Q: Which surface of the target does this nanobody cover?

A: The target is a DUF4258 domain-containing protein from Thiothrix. The nanobody covers one face of its N-terminal helix, along with neighbouring strands and a loop near the C-terminus. All structures and binding changes here are a model's predictions, not measurements.

Q: Here is the target sequence: MTPHQAKAILNDLASDGQRVFFTRHAEQRMVEREITRMQVLRCLQVGSFEEEPAKDARGNWAMRLRMFTAGEYIRVALAIDEDQHGNLAVIITVI

And here is the starting nanobody: QVQLVESGGGLVQPRGSLRLSCAASGFTFSRYVMSWYRQAPGKEREMVSTIGFNGNSTNYSDSVKGRFTISRDNAKNTVYLHMNSLKPEDTAVYYCNAFRRNNDPWGQGTQVTVSS

Predicted structure:
Amino acid sequence: MTPHQAKAILNDLASDGQRVFFTRHAEQRMVEREITRMQVLRCLQVGSFEEEPAKDARGNWAMRLRMFTAGEYIRVALAIDEDQHGNLAVIITVI
Amino acid sequence: QVQLVESGGGLVQPRGSLRLSCAASGFTFSRYVMSWYRQAPGKEREMVSTIGFNGNSTNYSDSVKGRFTISRDNAKNTVYLHMNSLKPEDTAVYYCNAFRRNNDPWGQGTQVTVSS
């Protein structure tokens, strides 16, 4: 998976809303950091790659994006996975 | 049989226009990210444009931004590249690529030649 392919996938998934899943850990980190779901979705759409897509041990494409917002950087670690309905984004953590 | 077939290449004058088509078969087209790549003689293959599976996200290389437009028609299993303001530097074989997870089939390519 190239960065251009990943960006195209993430933009489509973030606009759907139903294809972006937050882990329990990511939700906890968002509460701790006061980061909203909308900020995470925006990061998927306009964020810059801090870590480019790489295949993890489970065969999923893991990556990390960053975005400057509200006076600070937020960082989103995620994987692109697939289910019976196609691609989905799994938000692993927010930093 | 997974197949991607490019068409619409040819000889065109500088500042001319051309539309490439890539017809897909043998897979669920709407689940794939589609891309156009090109390769000039003696150069490495480079990305030209990429389009997301629902058509709402597009990306372009800096060399083609503002001149080329990618689109897709999921009902016809086809991706297009509209090329305007063509330059001699655009001369290459243009390849269609589809990507989904671990599957990335390629077409055989169509030649585009831009010369006065």

Numbering is sequential along each chain, not by an antibody scheme. Each variant is built on the reference, the best design so far, and compared with it. What does V33L do in CDR1?

A: It is predicted to impair binding severely. The binder's Val33 rests against Gln5 and Ile9 of the target helix, and with leucine the model finds no reliable arrangement of the complex. The space may suit only a short side chain.

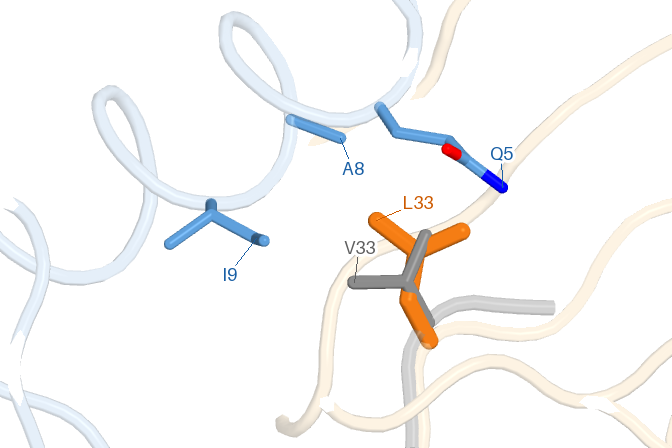
V33L beside target Gln5, Ala8 and Ile9, with the old side chain gray, the new one orange and target residues blue. The close-ups each come from a single predicted structure, whose polar contacts are dashed; some don't hold up in repeat predictions, and the text doesn't count them.

Q: What about R101G in CDR3?

A: Predicted binding is far weaker. The binder's Arg101 forms a salt bridge with target Asp81, a hydrogen bond with Asn60 and a backbone hydrogen bond with Trp61. Glycine removes the side chain and may loosen the loop, and no dependable binding mode emerges.

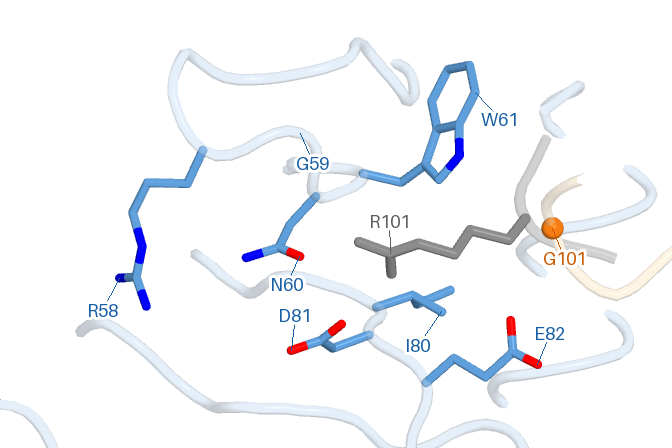
R101G with target Asn60, Trp61, Asp81 and Glu82.

Q: And R101F at the same position?

A: This too is predicted to be highly deleterious, with the nanobody's placement left uncertain. Phenylalanine offers bulk but no charge or side-chain hydrogen bonding. Together, these substitutions suggest that the acidic patch needs arginine's chemistry more than mere filling.

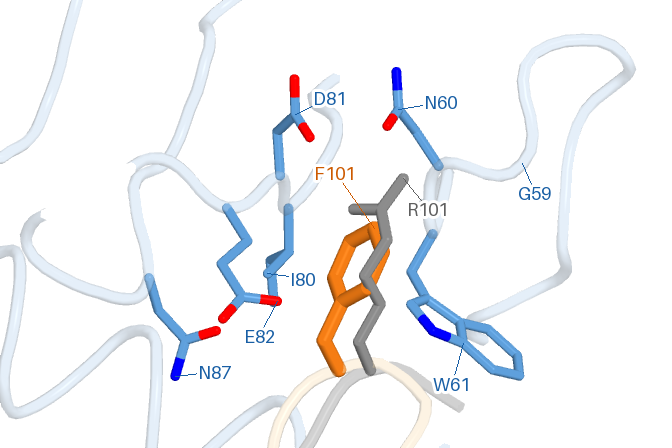
R101F with target Asn60, Trp61, Asp81 and Glu82.

Q: How do G55A, S57D and F99W fare together?

A: They are predicted to destabilize the complex greatly. In the reference, binder Gly55 grazes target Asp12, while binder Ser57 touches Ala8 and Asn11 and hydrogen-bonds to Asp12 through its backbone. The binder's Phe99 nestles among target Met1, Gln5 and Trp61. The variant has no trustworthy structure. A new negative charge near Asp12 or an oversized ring could be responsible, but the effects cannot be separated.

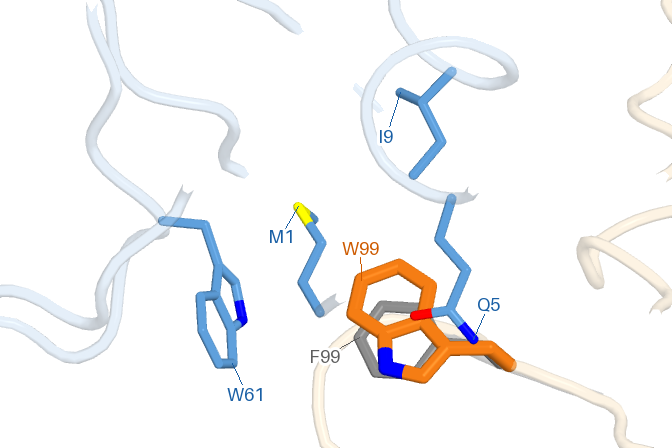
F99W with target Met1, Gln5, Ile9 and Trp61.

Q: What happens with D104S in CDR3?

A: It is predicted to be beneficial, and it becomes the reference. Neither residue touches the target consistently, though the binder's Arg100 now lies against target Glu82. Removing a negative charge might let the loop settle differently, but direct contacts do not explain the gain.

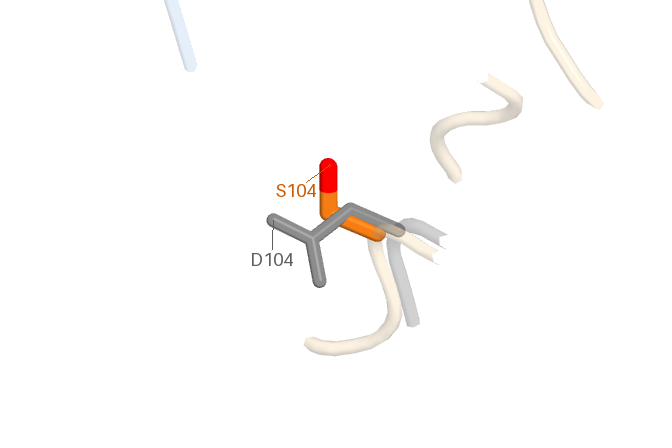
D104S, with no target residue close enough to be drawn.

Q: What does the combination of F53M, N59A and F99H do?

A: It is predicted to be very damaging. In the reference's CDR2, Phe53 covers target Ile9, Asp12, Leu13 and Asn87, and Asn59 brushes target His4, Lys7 and Ala8. Those positions change just as the binder's Phe99 gives way to a smaller, more polar ring. The model cannot place this variant with confidence, and no single substitution can be blamed.

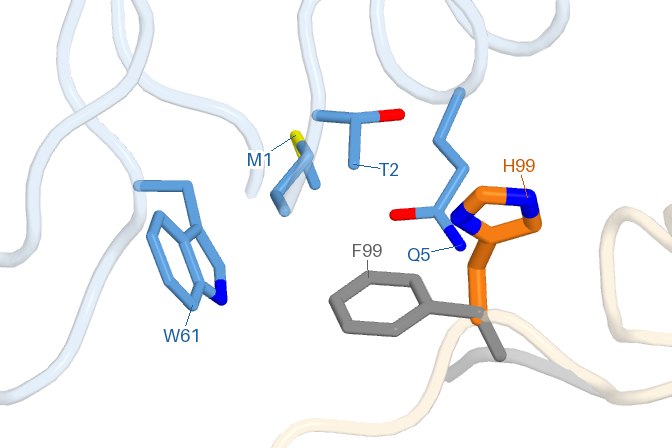
F99H near target Met1, Gln5 and Trp61, with the variant laid onto the earlier design's pose.

Q: And F53M alone?

A: Predicted binding is weaker. Methionine keeps the contacts with target Ile9, Asp12 and Asn87, including the backbone hydrogen bond to Asp12, but misses Leu13. The binder's Ser57 also loses its hold on target Ala8 and Asp12. In this setting, a broad ring seems to cover the helix better than a flexible chain.

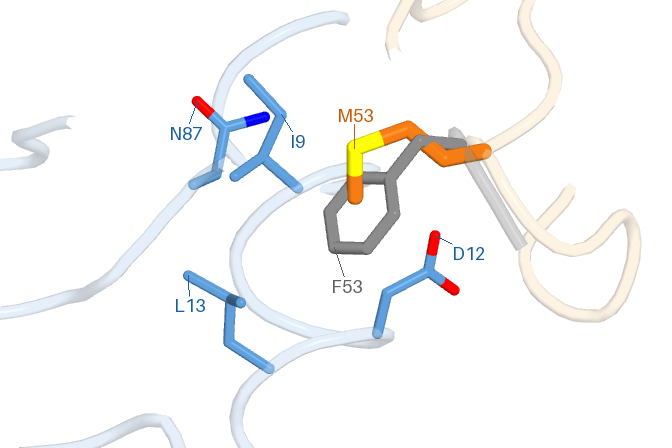
F53M with target Ile9, Asp12, Leu13 and Asn87.

Q: What is the effect of F99N?

A: It is predicted to impair binding drastically, leaving no credible bound structure. Asparagine is small and polar, so it probably cannot replace the nonpolar surface that phenylalanine presents to target Met1, Gln5 and Trp61.

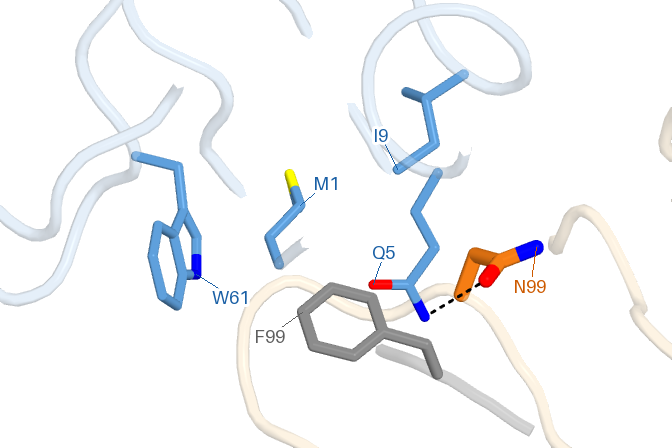
F99N with target Met1, Gln5, Ile9 and Trp61.

Q: How about T50A in CDR2?

A: That substitution is predicted to be deleterious. The binder's Thr50 lightly touches target His4, Gln5 and Ala8, whereas alanine only skims His4. Binder Arg100 also stops leaning on target Glu82. Shrinking the side chain may widen a gap that is already loosely filled.

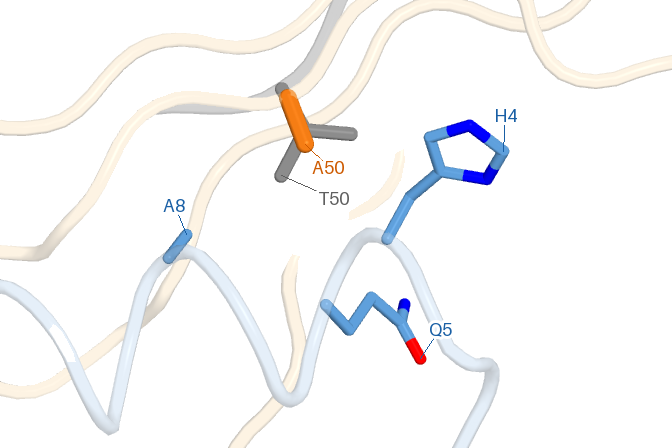
T50A with target His4, Gln5 and Ala8.

Q: What does R100Y do in CDR3?

A: It is predicted to improve binding greatly, and this variant is the new reference. Arginine formed a salt bridge with target Glu82. Tyrosine hydrogen-bonds to that residue and lies against it, Gly86 and Asn87. Meanwhile, the binder's Arg101 gains a salt bridge with target Glu82, close contact with Asp81 and a hydrogen bond to the Ile80 backbone. The likely advantage is that the ring covers more surface while its neighbour takes over the charge pairing.

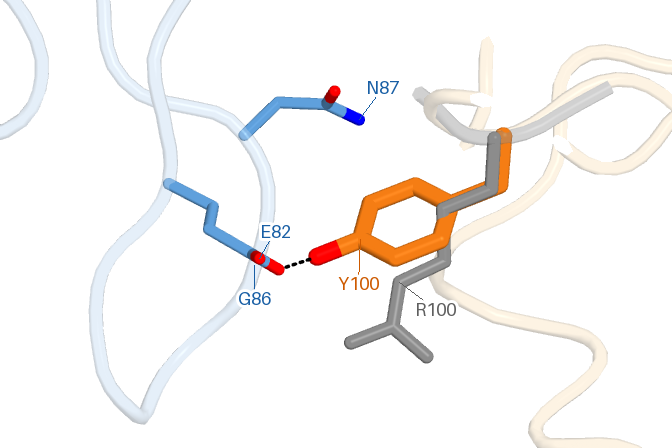
R100Y with target Glu82, Gly86 and Asn87.

Q: What about R31H in CDR1?

A: It is predicted to be neutral, so Arg31 stays in the binder. Arginine hydrogen-bonds to the backbone of target Gln84, while histidine bonds to the backbone of His85 and rests against that residue. Both touch target Gly86 and keep a backbone hydrogen bond to Asn87. One grip on the loop apparently replaces another.

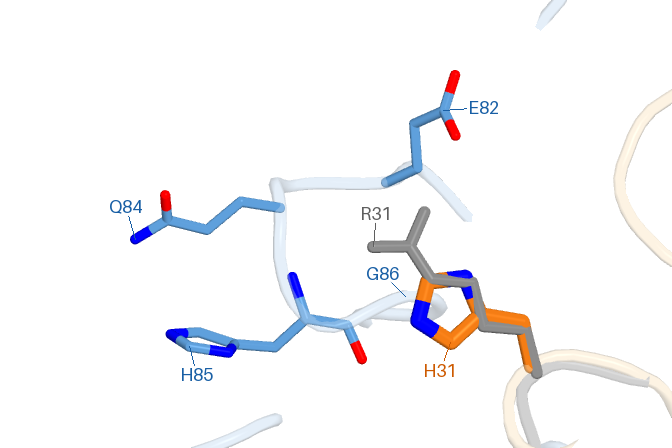
R31H with target Glu82, Gln84, His85 and Gly86.

Q: And R31D?

A: Predicted binding is much weaker. Aspartate retains only the backbone hydrogen bond to target Asn87, and the binder's Arg101 loses its close contact with target Asp81. Unlike arginine and histidine, aspartate cannot donate a side-chain hydrogen bond to backbone carbonyls, and target Glu82 may repel it.

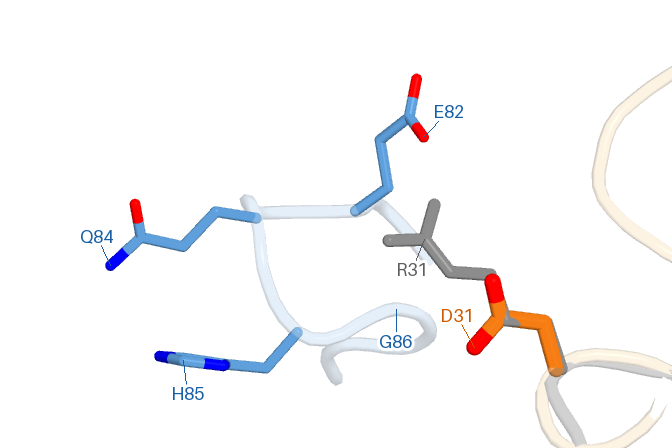
R31D with target Glu82, Gln84, His85 and Gly86.

Q: How does the variant with G52L, N56G and N102G compare?

A: It is predicted to destabilize the complex severely, and its position on the target is unresolved. In the reference, binder Gly52 sits just off target Ala8 and Asp12, binder Asn56 brushes Asp12 and Ser15, and binder Asn102 hydrogen-bonds to Lys55. Leucine may crowd the helix, and the new glycines remove polar side chains, but their separate costs are unknown.

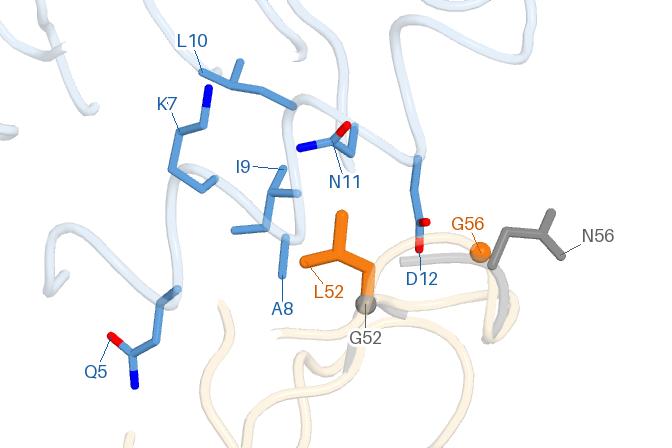
G52L and N56G near target Ala8, Asn11 and Asp12, with the variant laid onto the earlier design's pose.

Q: What if F53W accompanies N56G and N102G?

A: That set is predicted to be strongly deleterious. Tryptophan keeps the same target partners as phenylalanine, but neither glycine maintains contact, so the hydrogen bond to target Lys55 disappears. The binder's Arg31 also loses its backbone bond to target Asn87. The lost polar contacts are plausible causes, though the larger ring could contribute.

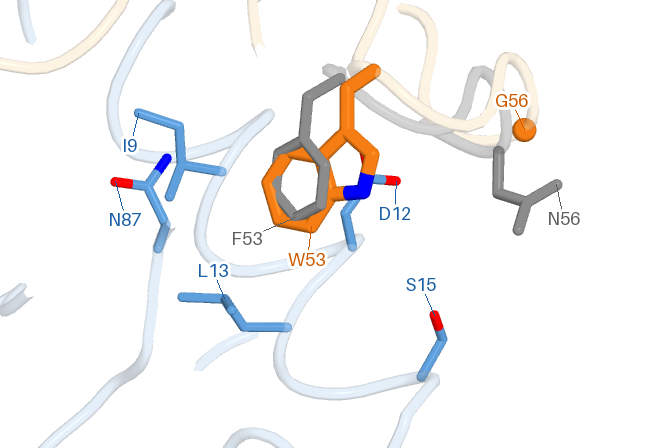
F53W and N56G with target Ile9, Asp12, Leu13, Ser15 and Asn87.

Q: What do F53Y, F99S and Y100T do together?

A: Predicted binding is far weaker, with no convincing model of the complex. Small polar residues replace the CDR3 rings that meet target Met1 and Trp61 on one side and Glu82, Gly86 and Asn87 on the other. That probably strips away much packing, and it obscures any effect of the added hydroxyl at binder position 53.

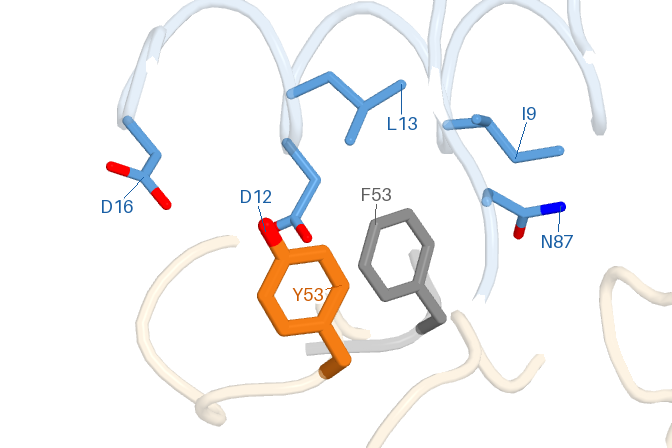
F53Y with target Ile9, Asp12, Leu13 and Asn87.

Q: And G52N by itself?

A: It is predicted to be highly damaging, and the nanobody finds no well-defined placement. With target Ala8 and Asp12 so close, there may be no room for a side chain, or CDR2 may need glycine's backbone freedom. Either reading also fits the variant containing G52L.

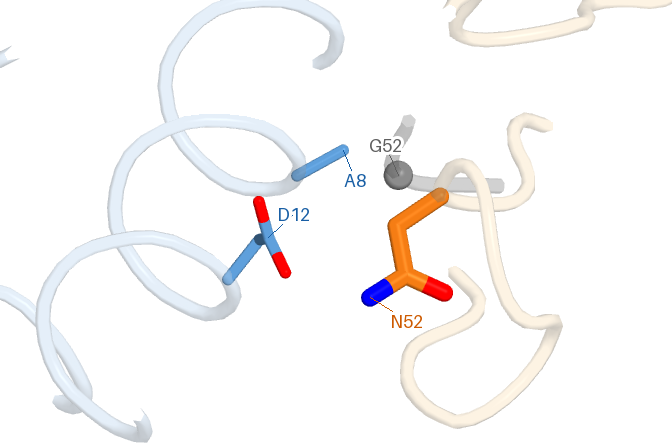
G52N with target Ala8 and Asp12.

Q: What about T50L, F53M and N54S in CDR2?

A: Together they are predicted to stabilize the complex, and the variant becomes the reference. The binder's Leu50 sits firmly against target His4 and Gln5, which threonine only grazed. Its Ser54 keeps asparagine's backbone hydrogen bond to target Asp12 and adds a side-chain bond. Its Met53 retains the Asp12 backbone bond but packs only against target Ile9, which binder Phe99 now reaches too.

There are losses as well: binder Val33 and Asn97 let go of target Gln5, and binder Arg31 of Asn87. Since F53M alone was unfavorable in an earlier reference, the other substitutions may compensate for it, but none is isolated here.

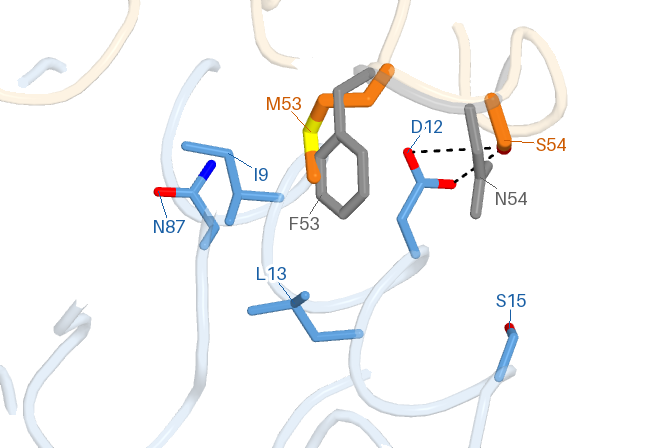
F53M and N54S with target Ile9, Asp12, Leu13 and Asn87.

Q: Which design is best overall?

A: The one carrying T50L, F53M, N54S, R100Y and D104S. Its predicted binding is far stronger than the starting nanobody's, and its interface is modelled with confidence.

Its sequence is: QVQLVESGGGLVQPRGSLRLSCAASGFTFSRYVMSWYRQAPGKEREMVSLIGMSGNSTNYSDSVKGRFTISRDNAKNTVYLHMNSLKPEDTAVYYCNAFYRNNSPWGQGTQVTVSS

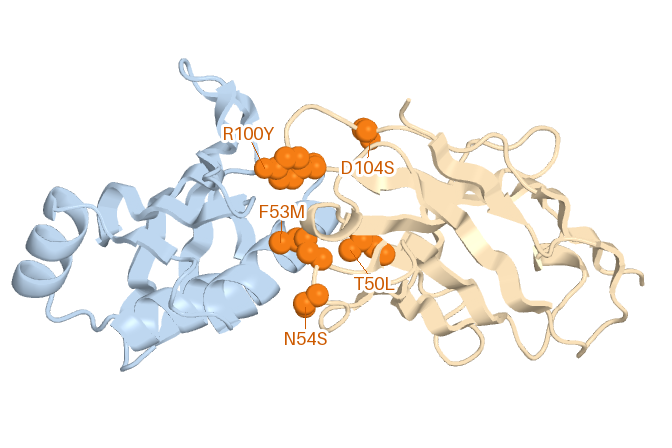
The final complex, with the target pale blue, the binder pale orange and the side chains that differ from the start as orange spheres.

Q: What does this target want from a binder?

A: Along the helix, the predictions favor closely fitted nonpolar residues: binder Phe99 against target Met1, Ile9 and nearby Trp61, and a compact Val33 against Ile9. They also favor glycine at binder position 52 and, as a set, Leu50, Met53 and Ser54, with CDR2 hydrogen-bonding to target Asp12.

Around target Asp81 and Glu82, they favor binder Arg101 for charge pairing and Tyr100 for packing and hydrogen bonding. The adjoining target loop suits a donor such as arginine or histidine at binder position 31, and serine is preferred to aspartate at 104.

They disfavor leucine at binder position 33, alanine at 50, an added side chain at 52, a small polar residue at 99, loss of arginine at 101 and a negative charge at 31. Keeping the bond from binder Asn102 to target Lys55 looks prudent, although it is never tested alone.